Refining a nanobody against a bacterial DUF433 domain-containing protein

The target, a bacterial DUF433 domain-containing protein: MNYLATGYKHIQLDENHVPIIEGSTMKVVELITSHITYGWSPEELHFQYPHVALGKIYSALAYYWDHQTALDSDMKQRLEKVKTLQHQAPQSRITQKLKERGVIS

The starting nanobody, numbered sequentially along its chain: QVQLQESGGGVVGPGGSLRLACAFSGRISDIVSLAWFRQTPGEERDFVAAIFRLLGSTSYGDFVEGRFTITRDNAKNTVNLQMNFLKPEDTADYYCAATVLLSGGRAERYWGQGTQVTVSS

Folding the sequences together gives this model.
Amino acid sequence: MNYLATGYKHIQLDENHVPIIEGSTMKVVELITSHITYGWSPEELHFQYPHVALGKIYSALAYYWDHQTALDSDMKQRLEKVKTLQHQAPQSRITQKLKERGVIS
Amino acid sequence: QVQLQESGGGVVGPGGSLRLACAFSGRISDIVSLAWFRQTPGEERDFVAAIFRLLGSTSYGDFVEGRFTITRDNAKNTVNLQMNFLKPEDTADYYCAATVLLSGGRAERYWGQGTQVTVSS
């Protein structure tokens, strides 16, 4: 099954309707989680994820802000799945950031 | 101050398999991702695979084509790269890297010494 276009260059939906960054296996939510958790700019995201071109990073950020409710829900679900497995400082930091944004309570 | 040591490289025929390991030590609680890169002489390092602490996600370079798998063993403080269906073009020095979070939200990358993988025709 072919991936679906989203109207955003570099961003497609996979067979489960999850937004992905073309040319990599990275999901948009994975990039955004790092952006929110660490406060990384697009340039810093590119430095940390050199396999993702800067133009793709900007498209993923644009996609996120236009689809924020859905992607925030996805991040919440993913956090719930991992919370019993580990309580690492990065996971605690994302929890704090999401509380500040009103995504979780 | 994270130290990285790769192992598991060697010579293998086309279609063969190798398992690379990278032992990491030092201030490992600040590691936010672990990755493998590869390099041939005179070229820049190519991204191979990464495993991220956040959400436990993984990512792979396009050339991997589903042939490699990155895993992390927290009990042994290792990150491993299982490489299957190896091709001559996979011949390179393979480097382990750790991204470490610094104060103020900046991050720094530390590199191992590399391990050679040779896929002979």

All structures and binding outcomes here are computed predictions, not measurements.

What does Phe52Tyr do in the nanobody's CDR2 loop?

Prediction: It far outperforms the start in silico and becomes the running best. Like phenylalanine, tyrosine rests against the target's Met26 and Tyr49, but it also reaches Glu30 and hydrogen-bonds to His51. The added hydroxyl probably suits this partly polar site. Nearby, the binder's Ser59 gives up its own bond to that histidine, while Tyr60 gains a backbone bond to target Ser24.

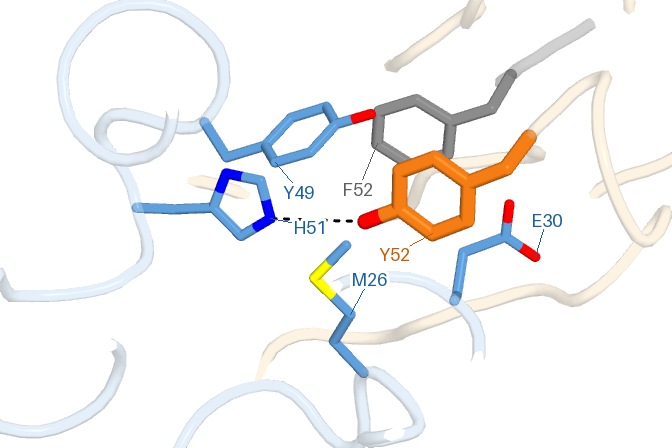
Phe52Tyr, with the old side chain gray, the new one orange, and target Met26, Glu30, Tyr49 and His51 blue. Only one of the repeated predictions is pictured each time, with dashes for its possible hydrogen bonds; a bond that most other predictions lack is treated as absent in the text.

How does Tyr52Lys + Leu54Lys + Ala107Thr, spanning CDR2 and CDR3, compare?

Prediction: This candidate underperforms badly, with no reliable placement on the target. In the running best, Leu54 lies against target Thr33, Ser34, Thr37, Tyr38 and Ile94. Putting a charge on that uncharged patch and removing the Tyr52 ring may both be costly, though the changes cannot be judged separately.

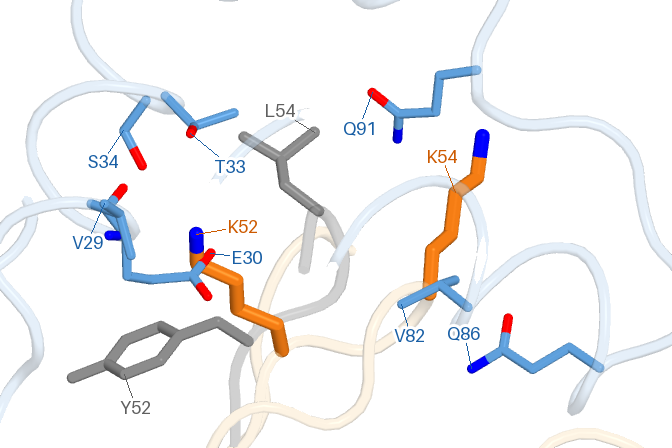
Leu54Lys and Tyr52Lys overlaid on the earlier pose, near target Glu30, Thr33 and Ser34.

What about Gly105Ser in CDR3?

Prediction: Serine outperforms glycine in silico and is carried forward. Both make a backbone hydrogen bond to target Trp40, so that contact does not explain the gain. Serine may steady the loop by limiting its flexibility.

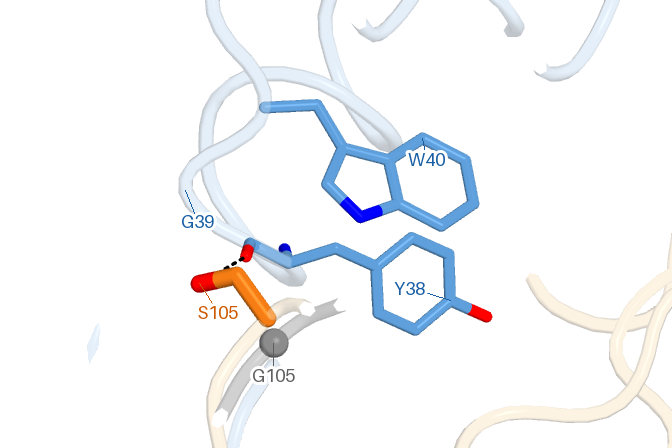
Gly105Ser beside target Tyr38, Gly39 and Trp40.

What happens with Tyr52Gly in CDR2?

Prediction: It underperforms the running best by a wide margin, and its binding position is uncertain. Glycine has no side chain to cover target Met26, Glu30 and Tyr49 or to bond with His51, which suggests that the tyrosine serves as an anchor.

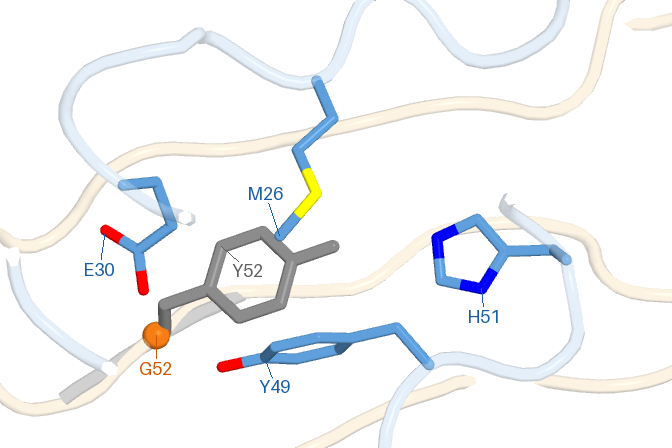
Tyr52Gly with target Met26, Glu30, Tyr49 and His51.

How does Ala107Pro fare in CDR3?

Prediction: It roughly matches the running best, so alanine stays. Proline keeps the contact with target Trp40 and adds Glu44 and Phe47, but loses the backbone bond to Gln48. The binder's Ser33 gains a bond to that glutamine, while Tyr52 leaves target Met26, Glu30 and His51. The gains and losses appear to cancel.

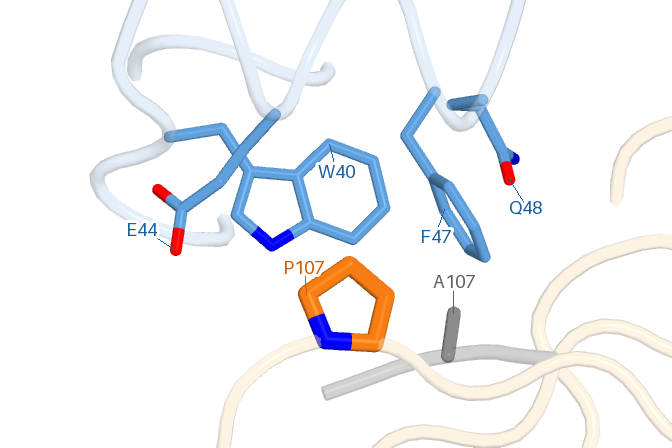
Ala107Pro with target Trp40, Glu44, Phe47 and Gln48.

What follows from Ser33Arg + Tyr52Met + Thr99Asn, one change in each CDR?

Prediction: The combination underperforms heavily and yields no dependable complex. The binder's Ser33 and Thr99 only graze the target in the running best, whereas Tyr52 is closely engaged. Losing its ring and hydroxyl is a plausible cause, though the bulky arginine could also interfere.

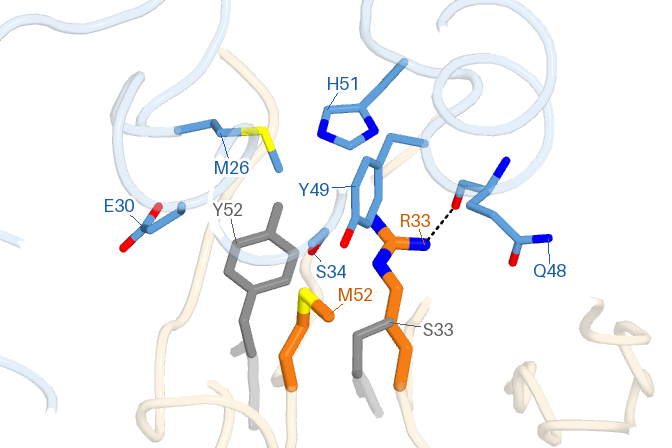
Tyr52Met and Ser33Arg near target Met26, Glu30, Gln48, Tyr49 and His51.

And Leu55Val in CDR2?

Prediction: Valine falls far short of leucine in silico, leaving the binding geometry unresolved. Leu55 fits against target Val29, Glu30, Thr33 and Arg78, and its backbone bonds to Glu30. Valine is also hydrophobic, but it is shorter and branches closer to the backbone, so it probably cannot fill the same space.

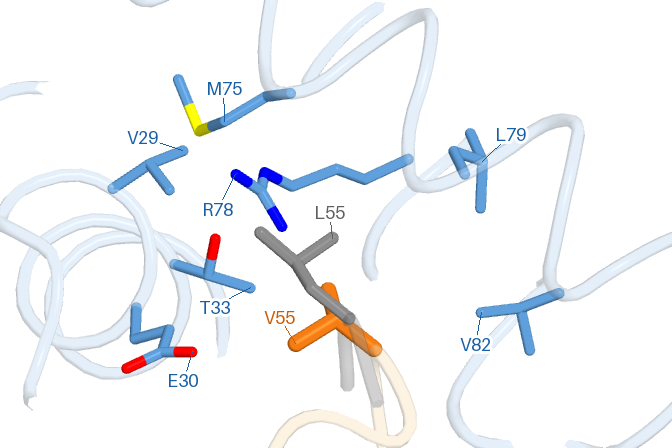
Leu55Val among target Val29, Glu30, Thr33 and Arg78.

Where does Tyr52Pro + Gly104Trp + Arg109Val, in CDR2 and CDR3, land?

Prediction: It greatly underperforms, with no trustworthy docking arrangement. Besides Tyr52, it removes Arg109, which bonds to the target backbone at Phe47 and Gln48 and touches Pro50. It also puts a large ring where glycine only brushes target Arg93. Any of these could contribute.

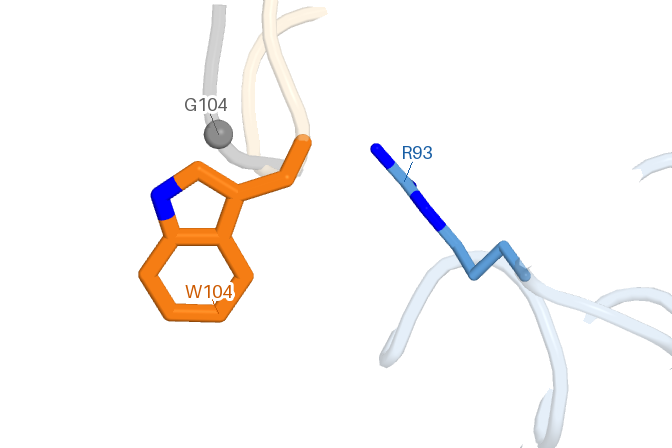
Gly104Trp overlaid on the earlier pose, beside target Arg93.

What is the effect of Ser59Pro in CDR2?

Prediction: The candidate underperforms the running best. Serine touches target Met26, whereas proline touches His51, and the binder's Tyr52 loses its contacts with target Met26 and Glu30 and its bond to His51. The rigid proline may disturb how the tyrosine sits.

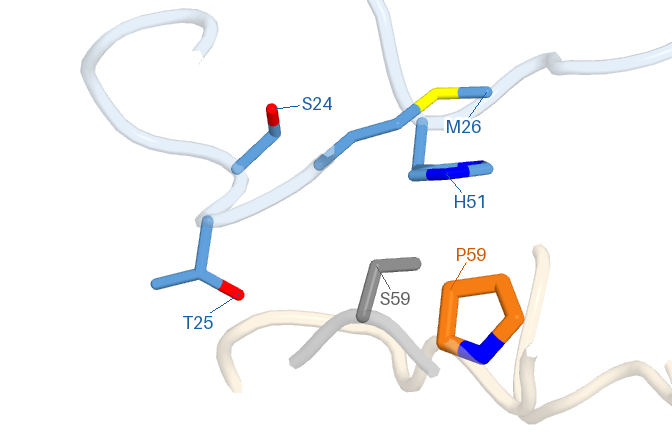
Ser59Pro with target Ser24, Thr25, Met26 and His51.

What does Ser33Pro do in CDR1?

Prediction: Proline underperforms serine here. It presses against target Tyr49, which serine scarcely reaches, so the contacts do not account for the decline. An unfavorable constraint on the backbone is one possibility.

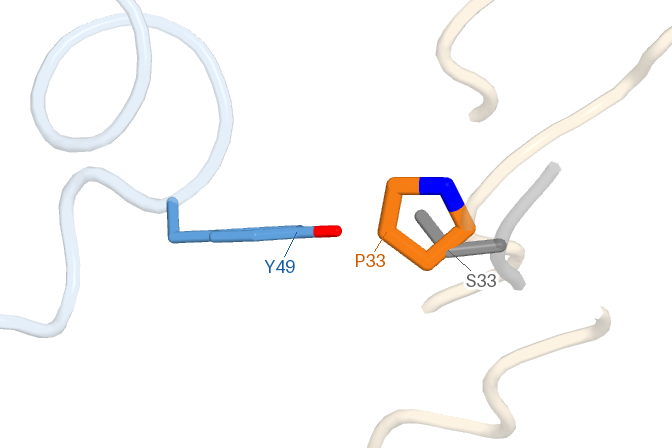
Ser33Pro beside target Tyr49.

How does Ser33Ala + Tyr52Phe + Thr99Gln, across all three CDRs, perform?

Prediction: It underperforms severely, and no binding mode is well supported. Phenylalanine cannot make the tyrosine's hydrogen bond to target His51, in keeping with the first candidate. Yet the starting nanobody has a defined interface with Phe52, so the other changes may share responsibility.

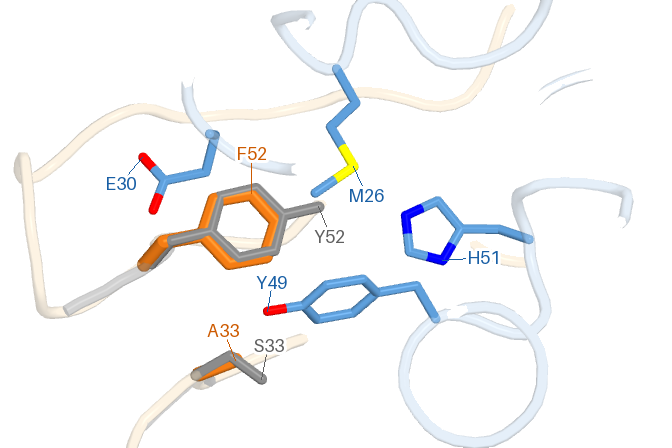
Tyr52Phe and Ser33Ala overlaid on the earlier pose, with target Met26, Glu30, Tyr49 and His51.

What about Ser33Ile + Arg53Ser + Arg109Val, again one change per CDR?

Prediction: This set far underperforms the running best and cannot be placed with confidence. The binder's Ser33 and Arg53 only skim target Tyr49 and Gln91, respectively. Valine cannot replace the bonds from Arg109 to the target backbone, which makes it a suspect, but it is not tested alone.

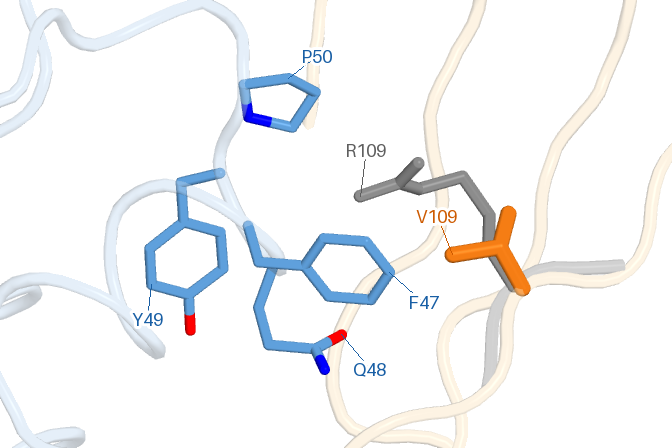
Arg109Val overlaid on the earlier pose, with target Phe47, Gln48, Tyr49 and Pro50.

What comes of Ser57Asp in CDR2?

Prediction: Aspartate underperforms in silico. Serine hydrogen-bonds to target Glu30 through both backbone and side chain. Aspartate instead forms a salt bridge with target Lys27, but brings its negative charge close to Glu30. Repulsion probably outweighs the new attraction, and hydrogen bonds from the binder's Tyr52, Leu55 and Tyr60 also disappear.

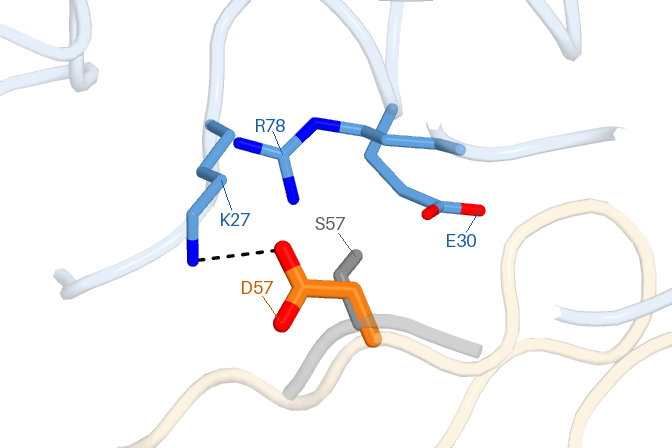
Ser57Asp with target Lys27, Glu30 and Arg78.

How does Ser57Thr + Thr99Asn + Ser103Lys, in CDR2 and CDR3, compare?

Prediction: It outperforms the running best, and all three changes are carried forward. Thr57 retains serine's hydrogen bonds to target Glu30 and, with its extra methyl group, also meets Lys27 and Arg78. Asn99 turns a glancing contact into a bond to the backbone of target Gln48, while Lys103 makes no lasting contact. Either new interaction could help, but neither is isolated.

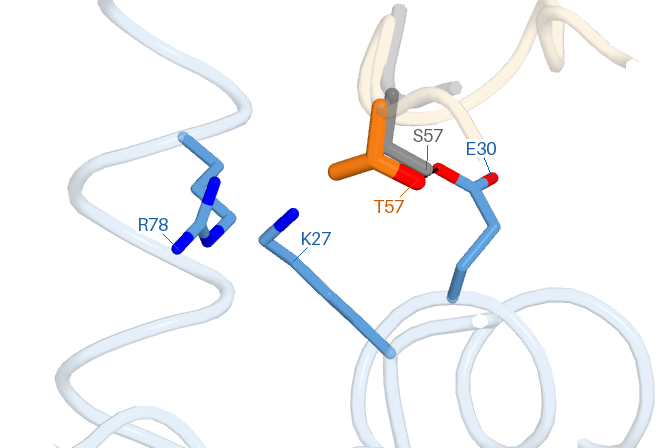
Ser57Thr with target Lys27, Glu30 and Arg78.

What happens with Leu55Phe in CDR2?

Prediction: Phenylalanine underperforms by a large margin. It reaches target Leu79, Val82 and Gln91 but abandons Val29 and Glu30. The nanobody shifts, and its Tyr52 loses hold of target Met26, Glu30 and His51. Together with the valine result, this suggests that the site selects for leucine's shape as well as its hydrophobicity.

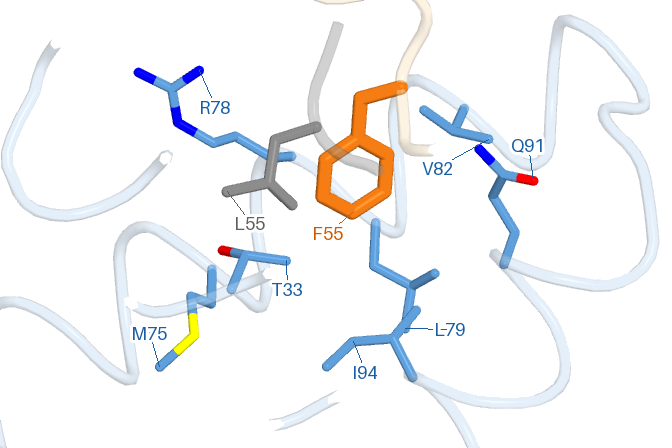
Leu55Phe among target Thr33, Arg78, Leu79, Val82 and Gln91.

Where does Gly56Gln + Thr57Val + Gly104Lys, in CDR2 and CDR3, stand?

Prediction: It underperforms sharply. Val57 still touches target Glu30, but without hydrogen bonds, and neither Gln56 nor Lys104 finds a steady partner. The binder's Tyr52 again parts from target Met26, Glu30 and His51. Valine resembles threonine in shape, so the missing hydroxyl is a likely factor, although replacing the glycines could also strain the loops.

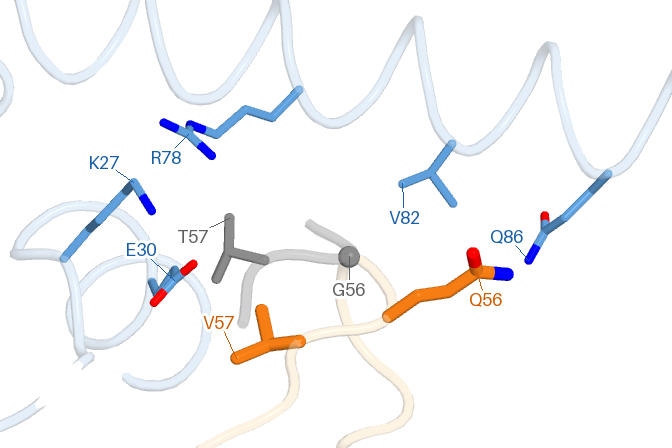
Thr57Val and Gly56Gln near target Lys27, Glu30, Arg78 and Val82.

What does Arg53Asn do in CDR2?

Prediction: The running best outperforms this candidate. Arginine lies against target Gln91, whereas the shorter asparagine only grazes Gln86 and Gln88. The binder's Tyr52 also loses target Glu30 and His51, so arginine's reach may help position the loop.

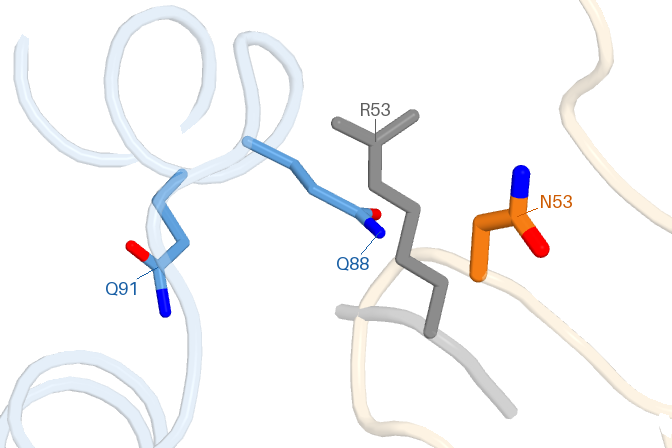
Arg53Asn with target Gln88 and Gln91.

The overall best carries Phe52Tyr + Ser57Thr + Thr99Asn + Ser103Lys + Gly105Ser. It far outperforms the start in silico, with a confidently predicted interface.

Its sequence: QVQLQESGGGVVGPGGSLRLACAFSGRISDIVSLAWFRQTPGEERDFVAAIYRLLGTTSYGDFVEGRFTITRDNAKNTVNLQMNFLKPEDTADYYCAANVLLKGSRAERYWGQGTQVTVSS

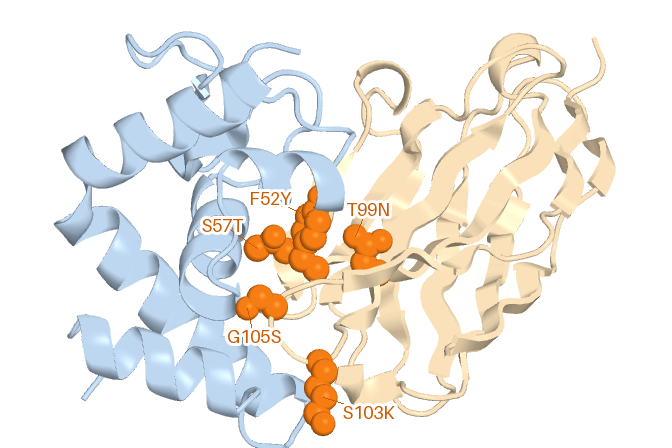
The final complex, with the target pale blue, the binder pale orange and the side chains that differ from the start as orange spheres.

Against this target, the predictions favor a closely fitted CDR2. Binder position 52 prefers tyrosine, with a ring for target Met26 and Tyr49 and a hydroxyl for His51. Leucines at 54 and 55 cover the target helix around Thr33, and the long Arg53 reaches target Gln91. Position 57 suits a small side chain whose hydroxyl can bond to target Glu30.

In CDR3, the predictions favor serine over glycine at 105. The best design uses the polar Asn99, Ser105 and Arg109 to bond to the target backbone at Gln48 or Tyr38, while its nonpolar Leu101 and Ala107 rest on target Tyr38 and Trp40.

The predictions disfavor losing the tyrosine at 52, shortening 53, shrinking or enlarging Leu55, placing a negative charge at 57, and introducing proline at 33 or 59.